# Tuning a minibinder against a helix-turn-helix protein

The target was a helix-turn-helix protein from Gammaproteobacteria, possibly one domain of a larger chain. Its binding site spanned several helices and their connecting loops, mixing hydrophobic patches with lysines and arginines.

Target sequence: MKNSTELLTSENLREKGLIGPPKGAGAHFKRYLQRKNLTAADAARDLNVAKSTITRFINGESELSIDLATKIKRVYNAPVEVFFRIDAQYKAYVVAQNIAKSVA

The binder had 63 residues and three helices.

Starting sequence: MTRAERRVARLVREGTEILMKQGGWTRREAADVAAEIVGADIFTKTDDEIREAARQVAREFAQ

A model of the two together, with the target as the first chain:
């Protein structure tokens, strides 16, 4: 049942083009590194983590862990609270996509 | 558009301007990120909180 005056869902907003598909915190951190002119290797060194940890995260292959978020906040003072909210929205998006596939 | 949809569109526009003006971002990059912030927060945050999230991103990533 649809009611355009009551319902506000992410799916409806995306259908109408008001928001795009979320890309998650990794994509946002990738943009951060680009703006700072830092490579994944630079970030791995700065954060004292394996380069693969950074590349998986920025490519959307892993979630933002508490450990990685702690290091990002400590070293870069980045807005990790926003990152976690974006990641949560991404996970909800993936769930919705999985349900849509099951119903189709 | 409904009232709720107009709110979303307005917040995306405002967030885009914040990221461009305060962060020095291109319009395309700013719009993508503003929409992602709004999408994450629209159901649980006030307009002011969503605008502040954009300002926080602009401040902390604009260096």
């Amino acid at each position: 049942m649809k009611n355009s005056t009551e319902l506000l869902t992410s799916e409806n907003l995306r259908e109408k083009g008001l928001i795009g598909p979320p890309k998650g915190a990794g994509a946002h951190f990738k943009r951060y590194l680009q703006r700072k002119n830092l490579t994944a290797a630079d970030a791995a060194r700065d954060l004292n983590v394996a380069k693969s940890t950074i590349t998986r995260f920025i490519n959307g292959e892993s979630e933002l862990s508490i450990d990685l978020a702690t290091k990002i906040k400590r070293v870069y003072n980045a807005p990790v609270e926003v990152f976690f909210r974006i990641d949560a929205q991404y996970k909800a998006y993936v769930v919705a996509q999985n349900i849509a596939k099951s119903v189709a | 558009m409904t009232r709720a949809e107009r709110r979303v569109a307005r917040l995306v526009r405002e967030g885009t301007e914040i990221l461009m003006k305060q962060g020095g971002w291109t319009r395309r990059e700013a719009a993508d990120v503003a929409a992602e912030i709004v999408g994450a927060d629209i159901f649980t945050k006030t307009d002011d909180e969503i605008r502040e999230a954009a300002r926080q991103v602009a401040r902390e990533f604009a260096q």

The binder's first helix lay against target L8, L13, K16 and L18. Its second ran past target K23, H28, R31, R85, I86 and Q89, and its third covered the target patch around Y32, P79 and F83.

All structures here were predicted, and every change in binding was computed from them rather than measured. Each mutant was made from the best design so far, the incumbent, and compared with it.

## A40->Y

Binder A40, in the second helix, sat against target R85 and Q89. According to the prediction, A40->Y made the binder far worse at holding the target, so alanine stayed. The mutant could not be placed reliably, leaving its contacts unknown. A tyrosine ring may simply have been too large for a space that suited a methyl group.

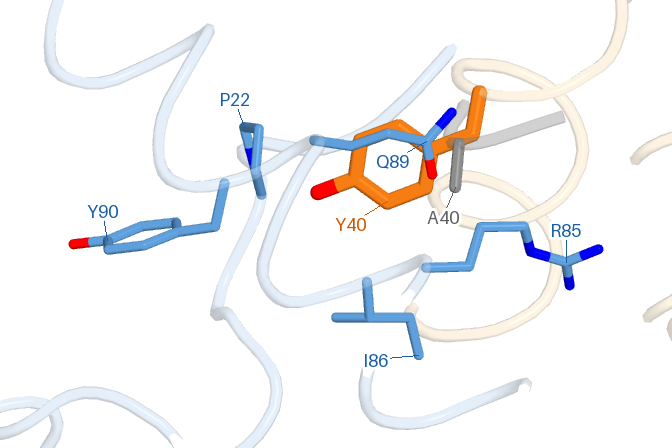
Binder A40->Y, with the old side chain in gray, the new one in orange, and target P22, R85, I86, Q89 and Y90 in blue. Here and below, any dashes link polar atoms that lie close in one sampled model; the text counts only contacts that most of the models share.

## A4->D

In the first helix, binder A4 touched target L8. With A4->D, the binder ended up with poorer predicted binding, and the mutation was dropped. No trustworthy bound arrangement emerged. A carboxylate pressed against leucine loses water without gaining a polar partner, which was a plausible cost here.

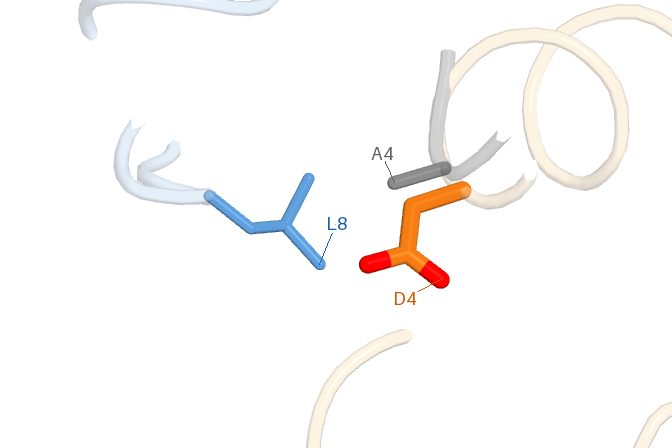
Binder A4->D beside target L8.

## E5->A

Binder E5, also in the first helix, formed a salt bridge with target K16 and lay against both K16 and L18. Making E5->A sent predicted binding sharply down, so glutamate was retained. The mutant's position on the target was uncertain, but alanine lacks both the charge and the reach of glutamate, and either loss could have mattered.

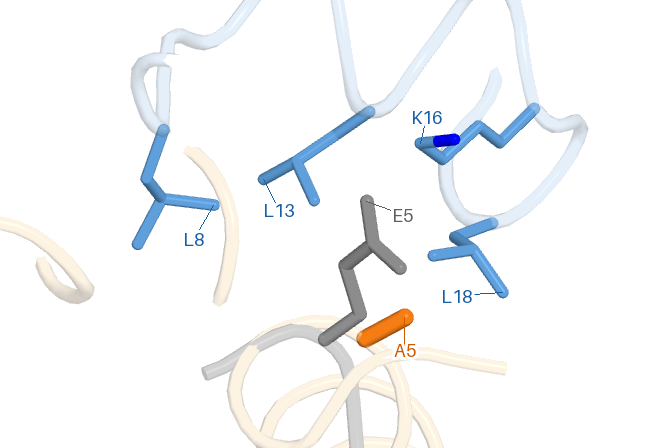
Binder E5->A with target L8, L13, K16 and L18.

## E36->D

From the second helix, binder E36 hydrogen-bonded to the target backbone at K23 and G24 and touched target I86. The computed result for E36->D was tighter binding, and this mutant became the incumbent.

Aspartate kept those contacts and added packing against target P22 and H28, a hydrogen bond to H28, and a backbone hydrogen bond to target Q89. Binder A40 also gained a backbone bond to that glutamine. Being shorter by a methylene probably let the carboxylate fit more neatly between the target's loop and its histidine.

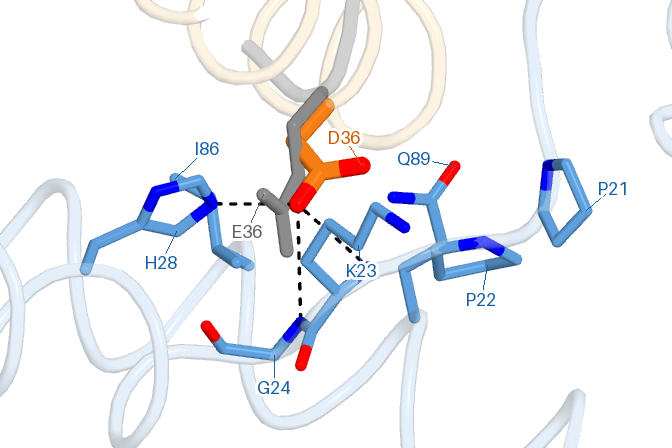
Binder E36->D among target P22, K23, G24, H28, I86 and Q89.

## V8->T

Binder V8, in the first helix, rested on target L13. Relative to the incumbent, V8->T made the modelled interaction neither stronger nor weaker, and valine stayed. Threonine still touched L13. Its branched shape closely resembles valine's, which probably preserved the fit despite the hydroxyl.

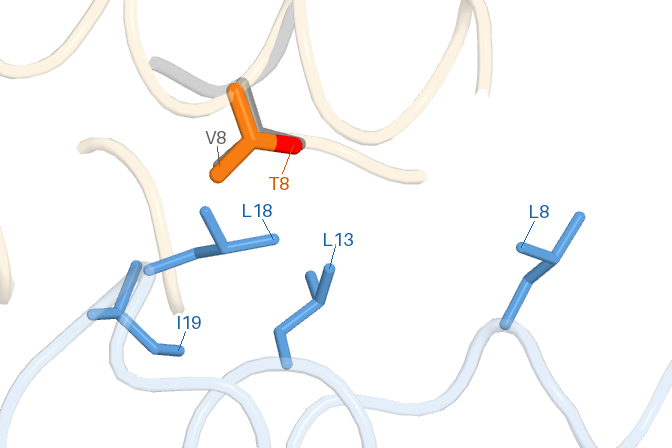
Binder V8->T with target L8, L13, L18 and I19.

## R3->W

Binder R3, early in the first helix, had no consistent partner on the target. According to the prediction, R3->W left the binder no better or worse at holding on, and it was not kept. Tryptophan found no lasting contact either, although binder F43 picked up target S10. A large hydrophobic group presumably offered little without a surface to cover.

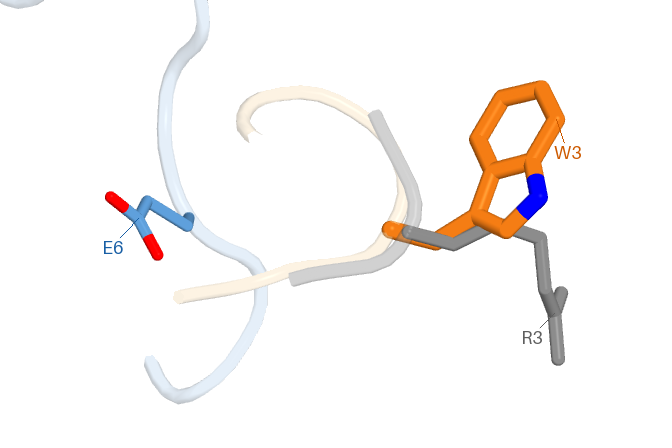
Binder R3->W with target E6.

## V8->F

This mutation put an aromatic ring in place of the binder valine that touched target L13. With V8->F, the binder ended up binding worse in the model, and the incumbent stood.

Phenylalanine reached target S10 and I19 as well as L13. However, binder E5 lost its packing against target K16 and L18, and binder D36 lost its bond to the target G24 backbone. The ring seemed to gain its contacts by shifting the binder away from others.

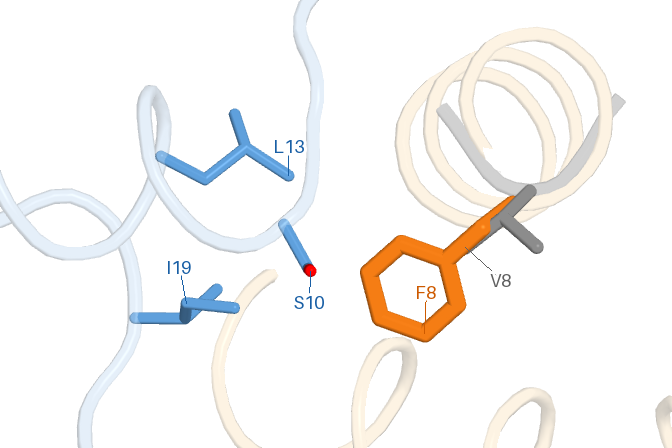
Binder V8->F with target S10, L13 and I19, the old binder superimposed on the new pose.

## D41->L

Binder D41, in the second helix, lay against target R85 and formed a salt bridge with it. When D41->L was made, predicted binding went up, and leucine joined D36 in the incumbent.

Leucine still leaned on R85, without the salt bridge. Elsewhere, binder D36 lost its bond to the target G24 backbone, and binder I37 and K45 stopped packing against target V82 and R85, respectively. These contacts did not explain the gain. Perhaps leucine covered the arginine's hydrocarbon stem better, or stabilized the helix, a conformation it favors much more than aspartate does.

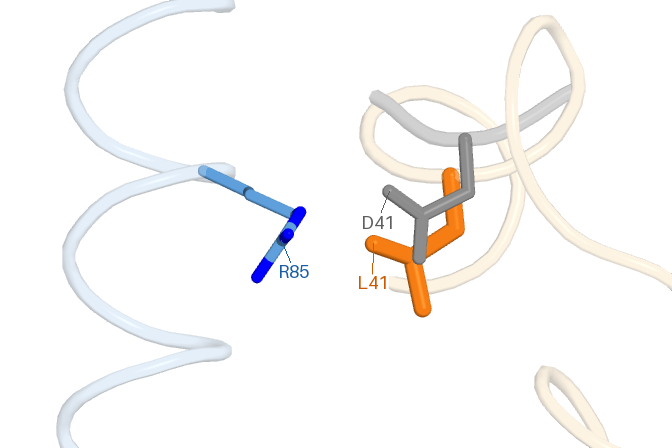
Binder D41->L beside target R85.

## E60->F

In the third helix, binder E60 touched target N77, A78 and P79, hydrogen-bonded to N77, and made a backbone hydrogen bond to target K36. The computation for E60->F gave much tighter binding, and the mutation was carried forward.

The ring gave up those bonds and settled among target Y32, Y76, A78, P79 and F83. Binder G24 gained a backbone bond to target R35, and binder Q63 bonded to the target Y76 backbone. Meanwhile, binder E29, Q56 and F61 lost packing against target R31, P79 and F83, respectively. Covering this aromatic, largely nonpolar patch with a matching side chain probably outweighed the losses.

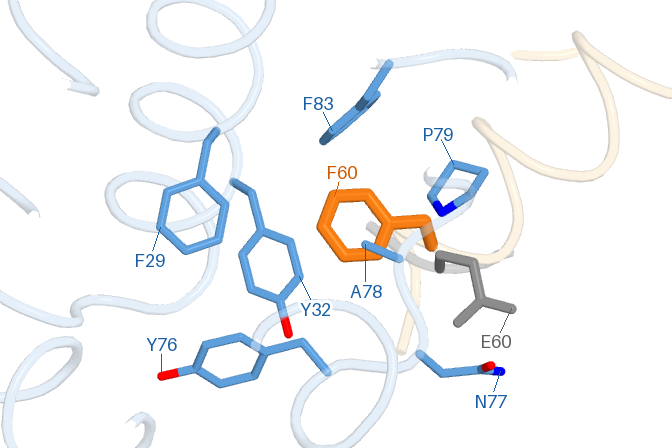
Binder E60->F with target Y32, Y76, N77, A78, P79 and F83.

## D36->V

In the incumbent, binder D36 touched target P22 and H28, hydrogen-bonded to H28 and the K23 backbone, and made a backbone bond to target Q89. Relative to that design, D36->V made the predicted interaction far weaker, so aspartate remained.

Valine touched target H28 and I86 but made none of those hydrogen bonds, and binder A35 lost contact with target I19. The likely problem was that valine's side chain could not satisfy the target's polar groups.

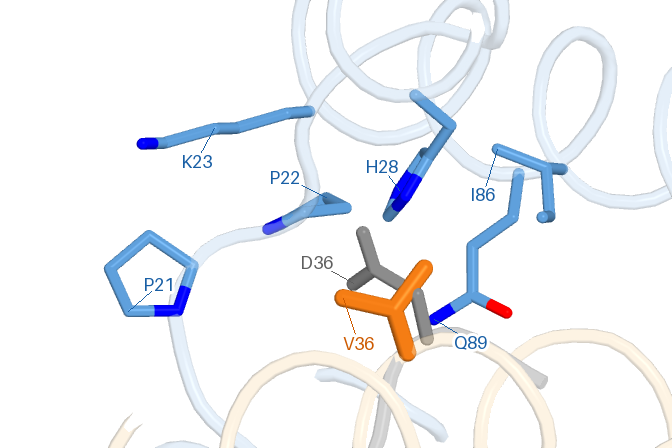
Binder D36->V among target P22, K23, H28, I86 and Q89.

## A40->I

Binder A40 now nestled against target R85, I86 and Q89, with a backbone bond to Q89. Making A40->I drove computed binding steeply down, and the mutant was set aside.

Isoleucine kept those contacts and added target V82. Binder D32 gained a salt bridge to target K23, while binder Q56 and F60 picked up target P79 and N77, respectively. Hydrogen bonds disappeared between binder D36 and target Q89, and between binder T44 and target R85. Taken with the tyrosine result, this suggested that extra bulk disturbed a close fit, even while creating contacts.

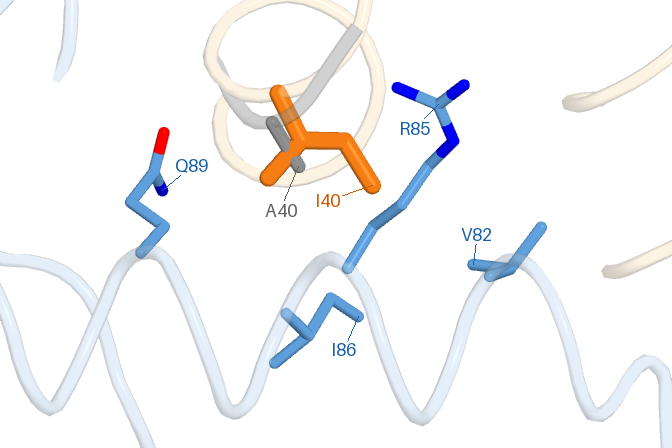
Binder A40->I with target V82, R85, I86 and Q89.

## T2->S

Binder T2, just before the first helix, only grazed target S4. As for T2->S, the binder was predicted to bind about as well as before, and threonine stayed. Serine had no persistent contact, so there had apparently been little to lose.

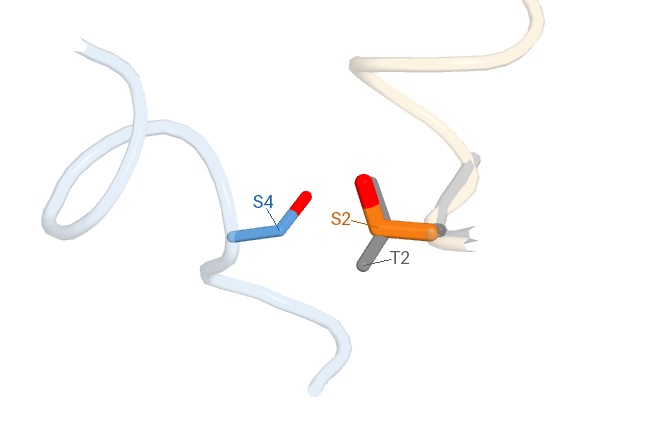
Binder T2->S with target S4.

## F60->I

Binder F60 lay among target Y32, Y76, A78, P79 and F83. Once F60->I was made, modelled binding went down, and phenylalanine was retained.

Isoleucine no longer reached Y76 or F83, and binder Q63 lost its bond to the target Y76 backbone. Binder Q56 and V57 gained contacts with target P79 and F83, respectively, evidently without making up the difference. The patch seemed to reward the reach and flat face of a ring beyond hydrophobicity alone.

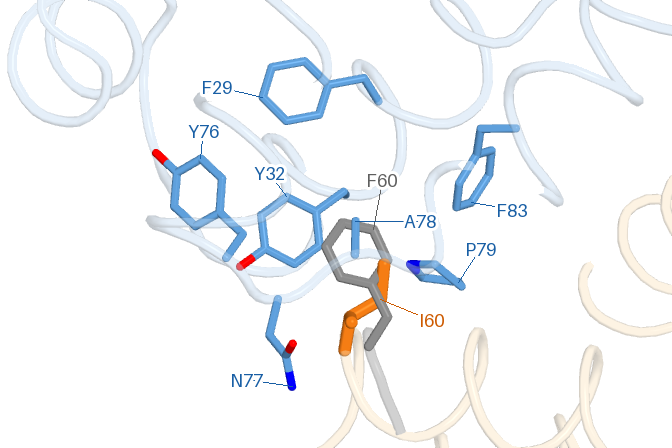
Binder F60->I with target Y32, Y76, A78, P79 and F83.

## D36->Q

This mutation put a longer, neutral amide in place of the binder aspartate bonded to target H28 and the K23 backbone. The computed outcome for D36->Q was weaker binding, leaving the incumbent unchanged.

Glutamine kept those bonds, bonded to target Q89 and touched target P22, K23, H28 and I86. However, binder V33 lost target H28, and binder A40 lost its backbone bond to Q89. Together with glutamate and valine, this suggested a preference for a short hydrogen-bond acceptor, perhaps helped by negative charge.

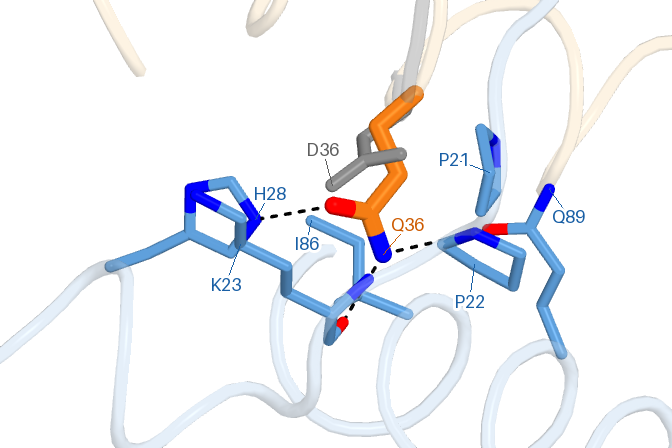
Binder D36->Q among target P22, K23, H28, I86 and Q89.

## K45->E

Binder K45, in the loop before the third helix, formed a salt bridge with target E81 but sat near the positive charge of target R85. Relative to the incumbent, K45->E left the predicted interaction about as strong, and lysine stayed. Glutamate paired with R85 instead, probably trading one salt bridge for another of similar worth.

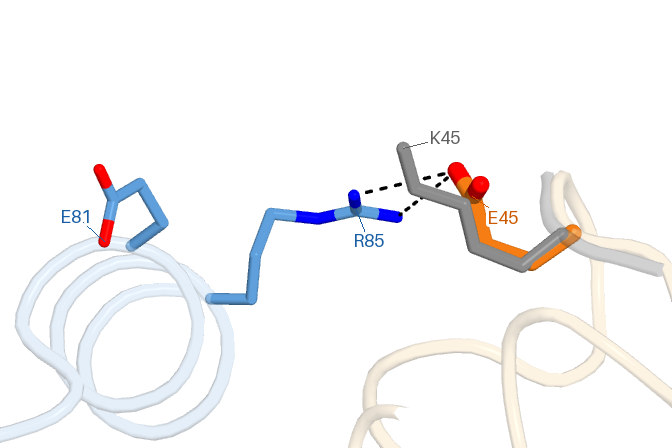
Binder K45->E with target E81 and R85.

## Q63->N

The binder's C-terminal Q63 made a backbone hydrogen bond to target K36 and bonded to the target Y76 backbone. According to the prediction, Q63->N made the binder no better or worse at holding the target, and it was not adopted. The shorter asparagine kept only the K36 bond, suggesting that the Y76 bond contributed little.

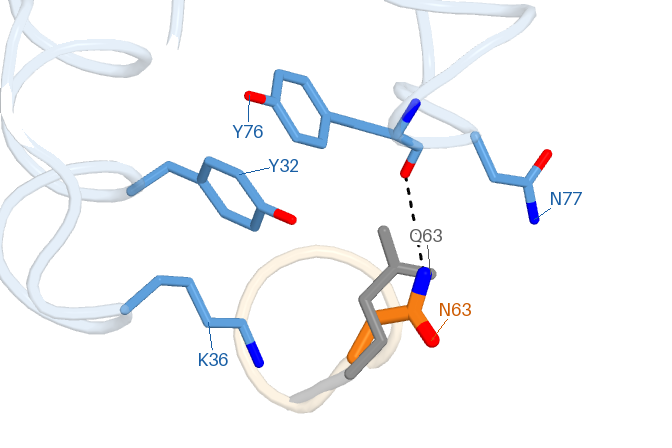
Binder Q63->N with target Y32, K36, Y76 and N77.

## F61->Y

Binder F61, in the third helix, rested against target R31, Y32 and R35. With F61->Y, the binder ended up with much the same computed binding, so phenylalanine remained. Tyrosine preserved the packing and added a hydrogen bond to the target H28 backbone. That bond may only have repaid the cost of taking the hydroxyl out of water.

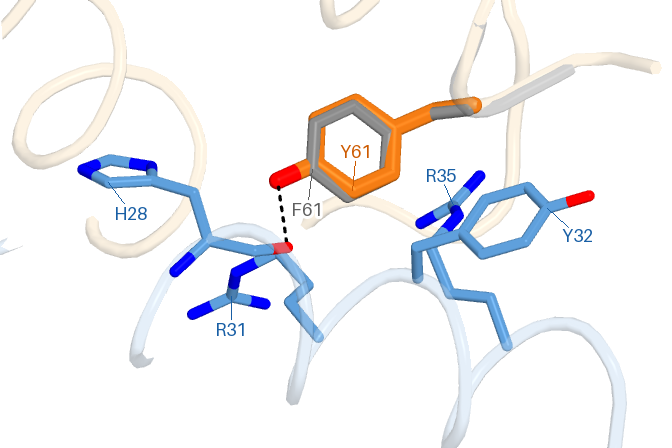
Binder F61->Y with target H28, R31, Y32 and R35.

## The best design of the series

The top-ranked design carried E36->D, D41->L and E60->F. It was predicted to bind far better than the starting design, and its interface was modelled with confidence.

Final sequence: MTRAERRVARLVREGTEILMKQGGWTRREAADVAADIVGALIFTKTDDEIREAARQVARFFAQ

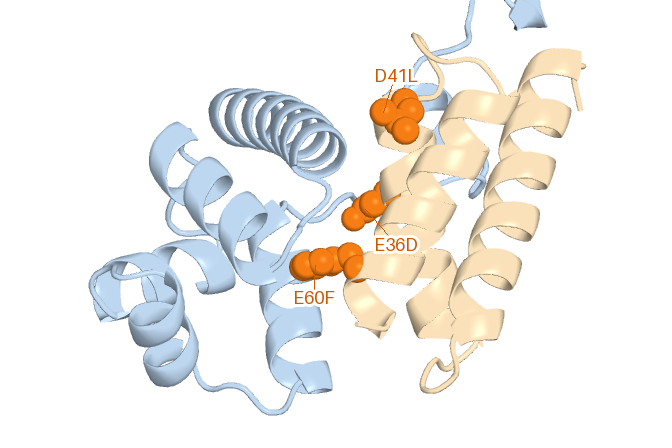
The whole final complex, with the target in pale blue, the binder in pale orange, and side chains that differ from the start as orange spheres.

## What this target wants from a binder

The predictions favored an aromatic ring at binder position 60, against the target patch of Y32, Y76, P79 and F83. At binder position 36 they favored a short carboxylate, bonded to target H28 and the K23 backbone. Beside target R85, they preferred a small alanine at binder position 40 and leucine over aspartate at 41.

Along the binder's first helix, they favored glutamate at 5, paired with target K16, and compact, uncharged residues at 4 and 8, against target L8 and L13. Binder positions 2, 3, 45 and 63 tolerated the mutations tried, and 61 accepted either phenylalanine or tyrosine.

The changes to avoid in the binder, by these predictions, were bulk at 8 or 40, a negative charge at 4, trimming 5 to alanine, a longer or nonpolar side chain at 36, and a smaller aliphatic group in place of the ring at 60.